Designing a minibinder against a DUF1706 protein

A tryptophan in a loop near the start of the target offers its backbone for hydrogen bonding, at the edge of an otherwise mostly helical site. The target is a DUF1706 domain-containing protein from Paenibacillus, and the binder has 91 residues. All structures and outcomes here are predicted by computer, and none is measured.

Target sequence: MAIAGTWSIQDIISHIMGWDKSLTKTLIQIINDEQVSFQEQPDVQAFNDASVAFGRNMKPHELLNEAIAQRKQMIRKLKMVSELAFVRPFPNSPYTMENFLQQMFVLHDRHHKEQIMKALRAIR

Starting binder: DDDFDFDFDDFDFDDDDEDSIFSSEFRKAFWGGGVKPKFTKKDLKEFVAAYYGISPDDVTVDHAFDALDEILTFSDPKNPKISVKKYIKKL

This is the structural model for those sequences.
């Protein structure tokens, strides 16, 4: 189901959760010394659409609880990655877990928090 | 509705898009592909209220941030100035 140019608060949370799940899969692969997969190209827009559609099937309480659980699992896995694996390039990529987190994931969290806070500011 | 009168001037995250090793196309898509958020304060209060099992009228700014910070764990204003590896240890 396509999003008609706007996201609800629920859609933003679902989008974040989708990427948390994707990163968690990569982290588990790294921890288990398996072949790493990484969601970069070419289907990022389709990935976002699917993540949003998934969350639209959930009640708000269920979605928030699931999103929190997924983020906690991701953090737990992040803590398990060795220092060497953290800075090792992904296969066929200049990207490492470190620079992906530093340059994309951190800014991603700030971006979406800012979107939500902008809506709160507009109500002032 | 005074609980949502929050000052975000300290959340200046305008850091260095230009030094990213990720393409602008990937960054745009990763951040939502240009899709804009559209919800009201009432929508946010109702969503947070449903999470806590309380009345929307009882939702405070602390409720909203406590719930969101459990998900947006890297959004702390000081996080960009701390190594992401060191920050993860604090979580």
């Amino acid at each position: 189901m396509a999003i008609a140019g706007t996201w609800s608060i629920q859609d933003i949370i679902s989008h974040i959760m989708g990427w948390d799940k994707s990163l968690t899969k990569t982290l588990i692969q790294i921890i288990n010394d398996e072949q790493v997969s990484f969601q970069e190209q070419p289907d990022v827009q389709a990935f976002n659409d699917a993540s949003v559609a998934f969350g639209r099937n959930m009640k708000p309480h269920e979605l928030l609880n699931e999103a929190i659980a997924q983020r906690k699992q991701m953090i737990r896995k992040l803590k398990m990655v060795s220092e060497l694996a953290f800075v090792r390039p992904f296969p066929n990529s200049p990207y490492t877990m470190e620079n992906f987190l530093q340059q994309m994931f951190v800014l991603h969290d700030r971006h979406h928090k800012e979107q939500i806070m902008k809506a709160l500011r507009a109500i002032r | 509705d005074d609980d949502f009168d929050f000052d975000f001037d300290d959340f200046d995250f305008d850091d260095d898009d230009e030094d990213s090793i990720f393409s602008s196309e990937f960054r745009k898509a990763f951040w939502g592909g240009g899709v804009k958020p559209k919800f009201t304060k009432k929508d946010l209060k109702e969503f947070v209220a449903a999470y806590y099992g309380i009345s929307p009228d009882d939702v405070t700014v602390d409720h909203a941030f406590d719930a969101l910070d459990e998900i947006l764990t890297f959004s702390d204003p000081k996080n960009p100035k701390i190594s992401v590896k060191k920050y993860i240890k604090k979580l």

Each design is made from the best one so far, called the reference, and compared with it. Replacements and numbered positions belong to the binder, while residues with three-letter names belong to the target.

We begin with L68F, P77K and K85Y. The leucine touches Ile116, the proline has no steady partner, and the lysine lies on Phe86 and forms a salt bridge with Glu83. Predicted affinity increases, and this design becomes the reference. The phenylalanine spans Ile9, Ile13 and Ile116, the new lysine hydrogen-bonds to Gln102 and Arg110, and the tyrosine packs on Glu83 and Phe86, with a backbone hydrogen bond to Glu98. Fuller packing and new bonds may both contribute.

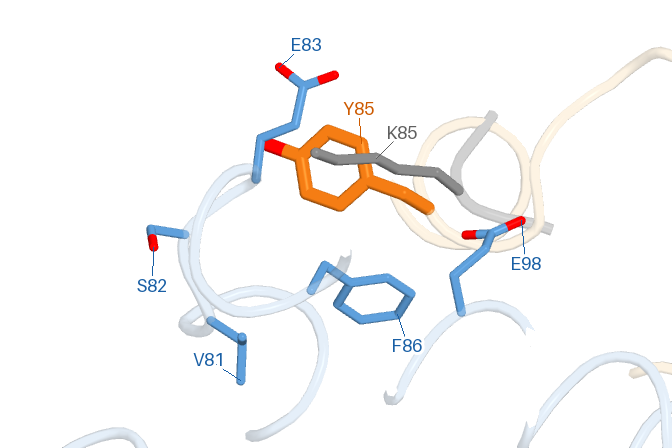
K85Y near Glu83, Phe86 and Glu98, with the old side chain gray, the new one orange and target residues blue. The close-ups each come from a single predicted structure, whose polar contacts are dashed; the text counts only contacts that most of the models share.

Next come P37L, at a proline touching Ile12, and Y85D, at the tyrosine on Glu83 and Phe86. Computed binding goes down sharply, and the binder shifts. The leucine touches Ser8 and Ile12, but the aspartate finds no steady partner. Removing a ring and putting negative charge near Glu83 is a plausible cause.

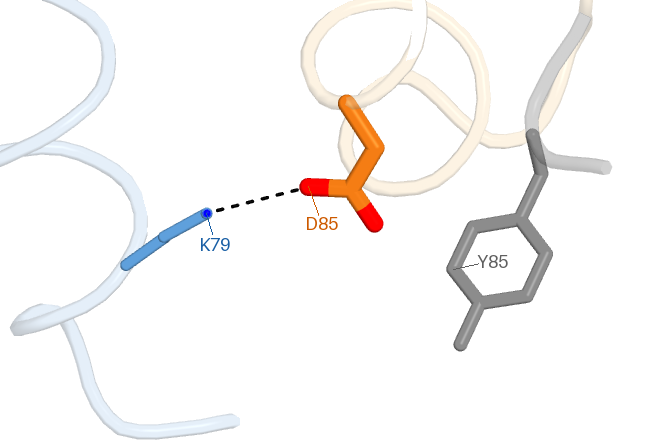
Y85D near Lys79, with the old binder laid onto the new pose.

Consider K36Y, T73V and S75Q. The lysine pairs its backbone with Trp7, the threonine hydrogen-bonds to Arg71, and the serine lies against Asp109, Arg110 and Lys113. Predicted affinity decreases. The tyrosine and glutamine add hydrogen bonds to Gly5 and Lys113, respectively. The valine touches Ile75 but has no hydroxyl for Arg71, which may outweigh those gains.

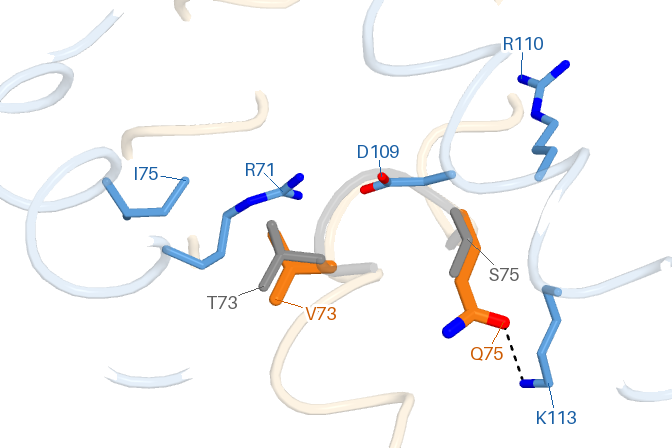
S75Q and T73V near Arg71, Ile75, Asp109, Arg110 and Lys113.

F6G, S75L and S83H replace a ring on His111, that same serine at 75, and a serine grazing Glu98. The result is a large decrease in predicted affinity. Neither glycine nor histidine holds a contact, and the leucine touches only Val106. A greasy side chain probably suits the serine's charged surroundings poorly.

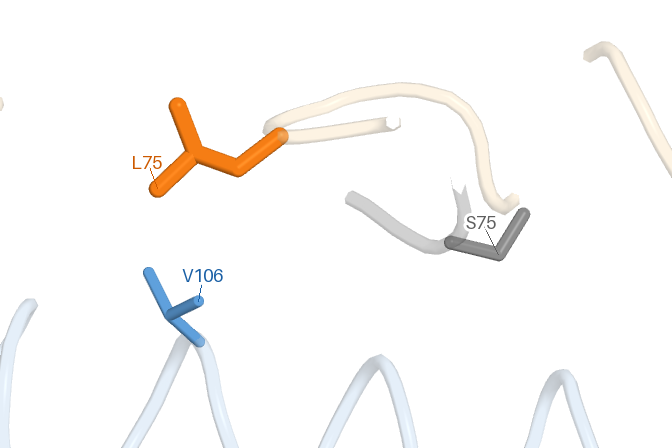
S75L near Val106, with the old binder laid onto the new pose.

F39Y and A64S each add a hydroxyl. The phenylalanine sits against Ile9, Ile12 and Ala119, and the alanine against Leu120. Computed binding goes down steeply, and the binder has no reliable placement. New contacts therefore cannot be read, although burying a hydroxyl among hydrocarbon side chains is generally costly.

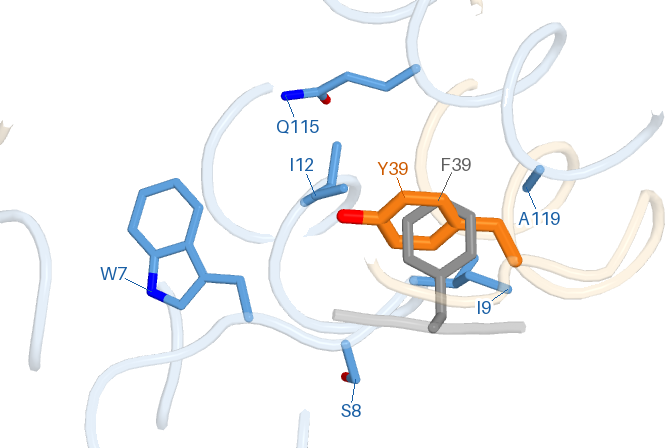
F39Y near Ile9, Ile12, Gln115 and Ala119, with the variant laid onto the earlier pose.

F68W and K77A alter the ring on Ile9, Ile13 and Ile116 and the lysine contacting Gln102, Val106 and Arg110. Predicted affinity decreases greatly. The tryptophan touches the same isoleucines, while the alanine retains only Val106. The lost hydrogen bonds could be responsible, as could crowding by the larger ring.

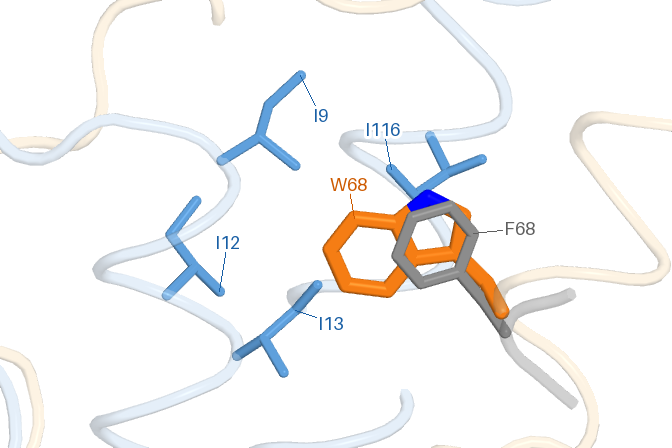
F68W beside Ile9, Ile12, Ile13 and Ile116.

Now take K36E, F68H and V84H. The old residues meet, in turn, the Trp7 backbone, the three isoleucines, and Phe86, Glu98, Leu101 and Gln102. Computed binding goes down a long way, and the binder adopts a different pose. Positions 36 and 68 lose steady contact, and 84 keeps only Phe86 and Glu98. Histidine is probably too polar for these hydrophobic patches.

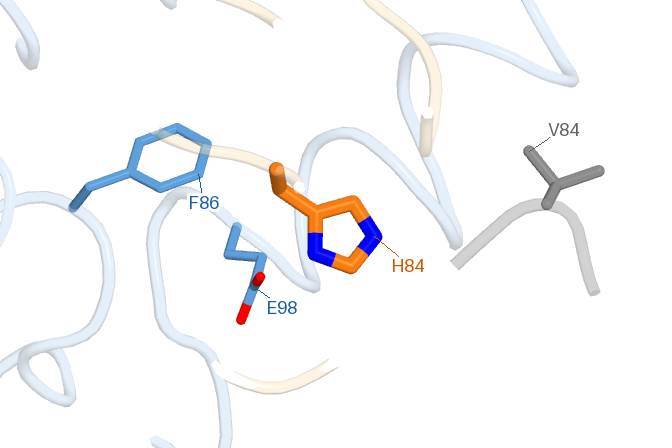
V84H near Phe86 and Glu98, with the old binder laid onto the new pose.

F22V, D69Q and I71R act on a ring against Tyr95 and Phe100, a salt bridge to Lys113, and an isoleucine among Ile13, Leu64, Ala67 and Ile68. Predicted affinity decreases substantially. The valine loses Phe100, the glutamine only brushes Lys113, and the arginine loses Ile13 and Ala67. Both packing and charge pairing seem to suffer.

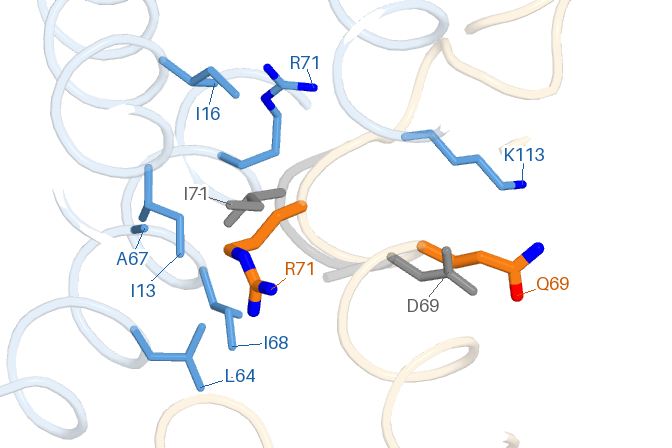
I71R and D69Q near Ile13, Leu64, Ile68, Arg71 and Lys113.

The next design has D17F, Y51H and T73F. The aspartate grazes Asn92 and Pro94, the tyrosine packs on His61 and Leu64 and bonds to Asn65, and the threonine bonds to Arg71 and Asp109. Computed binding goes down. Position 17 has no steady partner, the histidine loses Asn65, and position 73 trades its hydrogen bonds for packing on Ile75, apparently a poor exchange.

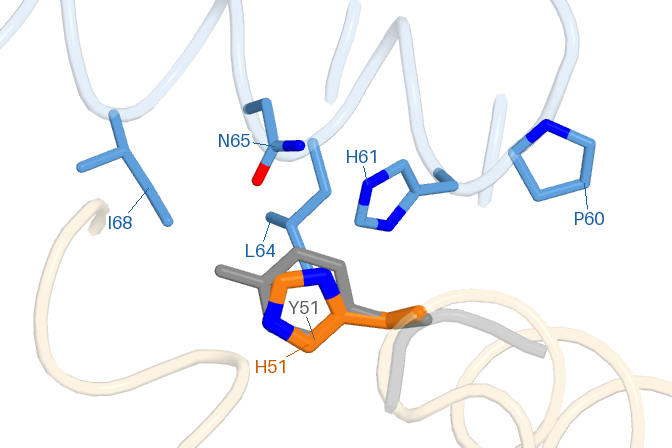
Y51H near His61, Leu64, Asn65 and Ile68.

With I21H and F74V, the old isoleucine touches Phe38 and the old ring lies among Ile75, Phe105, Val106 and Asp109. A decrease in predicted affinity follows. The histidine moves to Tyr95 and Asn99. The valine keeps the backbone bond to Asp109 but misses Ile75, and may underfill the space.

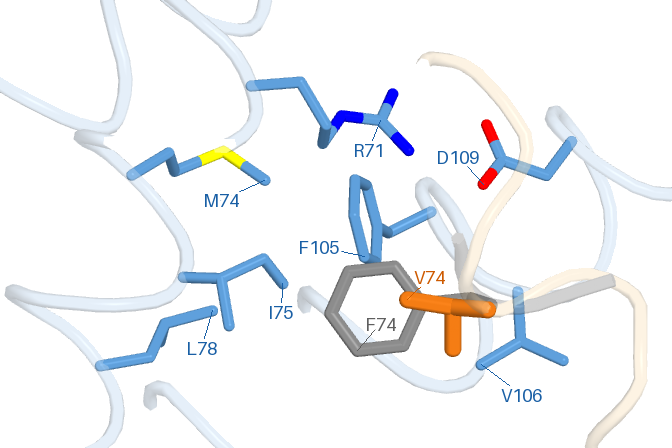
F74V near Ile75, Phe105, Val106 and Asp109.

F30W changes a ring against Trp19, Met104, Phe105 and His108, and I88L a side chain on Leu78, Lys79 and Phe86. Computed binding is essentially unchanged, so the reference stands. The tryptophan gains Phe100 and a bond to the Met104 backbone but loses His108, and the leucine adds Ile75. Both sites appear to accept these similar side chains.

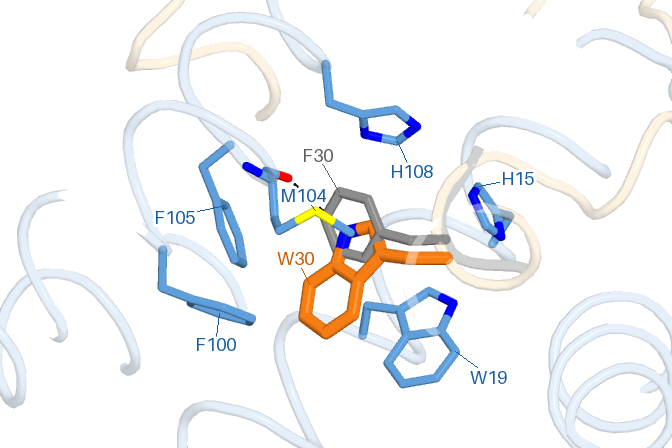
F30W near His15, Trp19, Phe100, Met104 and His108.

In F22L, L44K and F65L, the old residues touch Tyr95 and Phe100; Ile9, Ile116 and Leu120; and Lys113 and Met117, respectively. Predicted affinity decreases. Position 22 exchanges Phe100 for Met104, and 65 exchanges Lys113 for Leu120. The lysine holds no contact, probably because its charge is unwelcome on a hydrophobic patch.

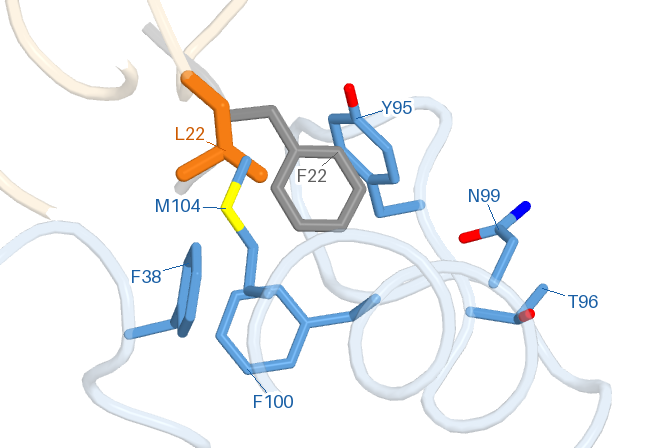
F22L near Tyr95, Phe100 and Met104.

F22Y, S75Y and K89W replace the ring on Tyr95 and Phe100, the serine beside Asp109, Arg110 and Lys113, and a lysine bonded to the Lys79 backbone. Here computed binding goes down markedly. Position 22 loses Tyr95 and gains Met104, while the other two rings find no steady partner. Their bulk may be hard to accommodate.

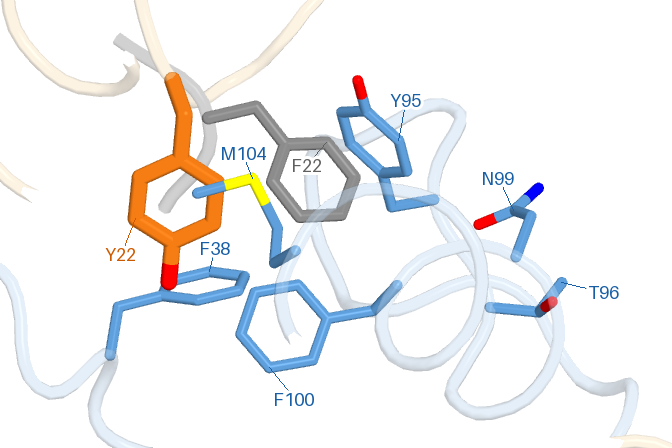
F22Y near Tyr95, Phe100 and Met104.

P37Y and I88Y put tyrosines in place of the proline on Ile12 and the isoleucine on Leu78, Lys79 and Phe86. Predicted affinity decreases. The first adds Trp7 and Gln115, but the second keeps only Leu78. Since leucine is tolerated at 88, that site may prefer an aliphatic shape.

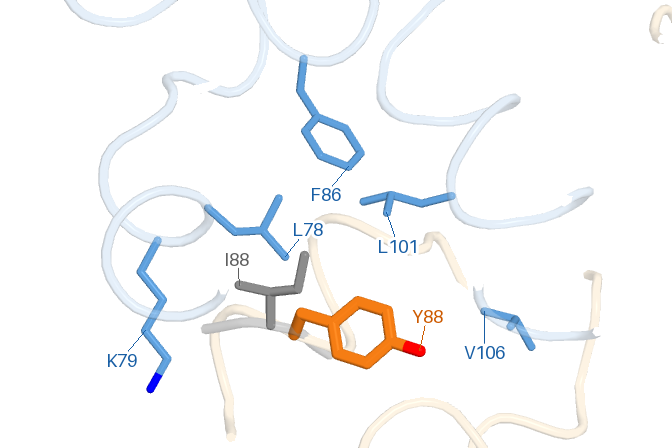
I88Y near Leu78, Lys79 and Phe86.

D14S, F30E and K36L change an aspartate with no steady partner, the ring on Trp19, Met104, Phe105 and His108, and the lysine paired with Trp7. Computed binding stays about level, and the reference is retained. The serine remains free, the glutamate loses Phe105 and His108, and the leucine only brushes Thr6. The contacts do not explain this tolerance, though the backbone bond to His15 survives with every residue tried at 30.

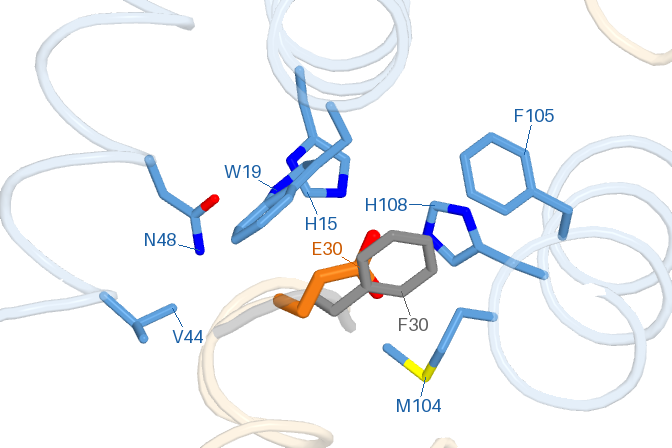
F30E near His15, Trp19, Met104, Phe105 and His108.

F22L, at the ring on Tyr95 and Phe100, now comes with L91E, at a leucine touching Ile75 and bonding through its backbone to Lys79. Computed binding goes down. Position 22 again loses Phe100, touching Tyr95, Gln103 and Met104, and the glutamate scarcely meets Lys79. Lost hydrophobic packing at either place could account for this.

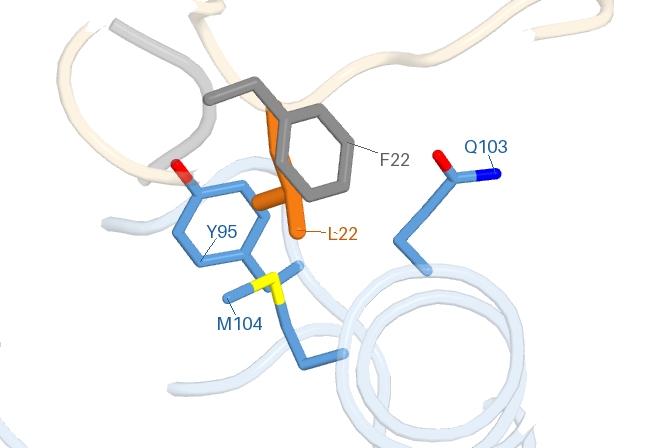
F22L near Tyr95, Gln103 and Met104, with the old binder laid onto the new pose.

P37L, Y51F and Y85F replace the proline on Ile12, the tyrosine bonded to Asn65, and the tyrosine on Glu83 and Phe86. Predicted affinity decreases. The leucine adds Trp7 and Ser8, and both rings stay packed, but position 51 no longer bonds to Asn65. That loss may matter, as may freeing a loop that proline stiffens.

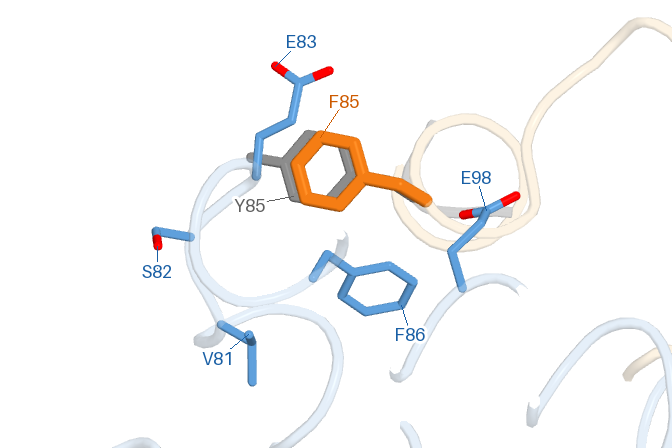
Y85F near Ser82, Glu83, Phe86 and Glu98.

F26Y and F47L change one ring on Trp19, Phe38 and Phe100 and another on Ile9, Gln10, Ile13, Pro60 and Leu64. Computed binding goes up, and this design becomes the reference. The tyrosine touches only Trp19, and the leucine only Ile9 and Pro60. These reduced contacts do not explain the gain, though a smaller residue at 47 might ease crowding.

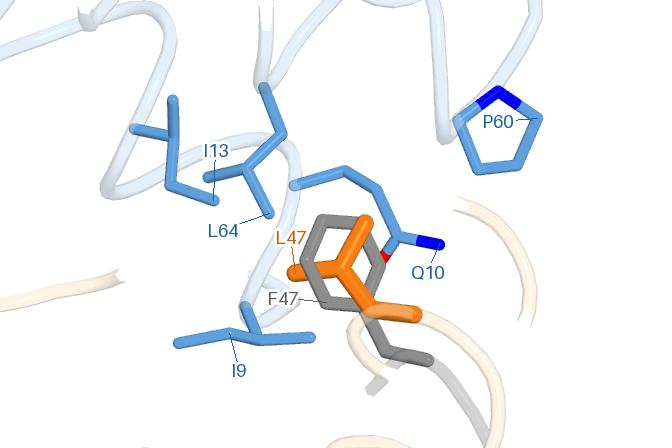
F47L near Ile9, Gln10, Ile13, Pro60 and Leu64.

This last reference is the best design overall. It carries F26Y, F47L, L68F, P77K and K85Y, its interface is modelled with confidence, and its predicted affinity is far above that of the starting binder.

Final binder: DDDFDFDFDDFDFDDDDEDSIFSSEYRKAFWGGGVKPKFTKKDLKELVAAYYGISPDDVTVDHAFDAFDEILTFSDKKNPKISVYKYIKKL

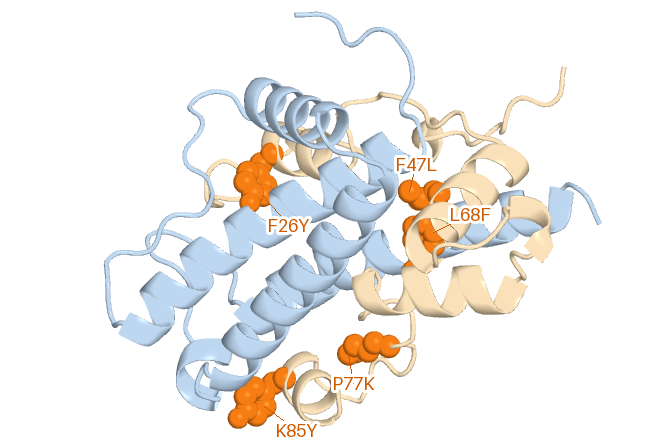
The final complex, with the target pale blue, the binder pale orange and side chains that differ from the start shown as orange spheres.

Because replacements always come in groups, each preference is an inference. The predictions favor hydrophobic side chains over the target's Ile9, Ile12, Ile13, Ile68, Ile116 and Leu120: phenylalanine at binder positions 39 and 68, leucine at 44 and 47, and isoleucine at 71. They also favor phenylalanine at 22 against Tyr95 and Phe100, and at 74 against Ile75 and Phe105. Around Leu78 and Phe86, they favor valine at 84, tyrosine at 85 and isoleucine or leucine at 88.

At polar parts of the site, the predictions favor aspartate at 69 for Lys113, threonine at 73 for Arg71, a small serine at 75 and lysine at 77 for Gln102. Proline at 37 and tyrosine at 26 and 51 also belong to the preferred set, while position 30 is tolerant. They disfavor charges or hydroxyls on the hydrophobic core, acid near Glu83, bulk at 75, and trading hydrogen bonds at 73 for extra packing.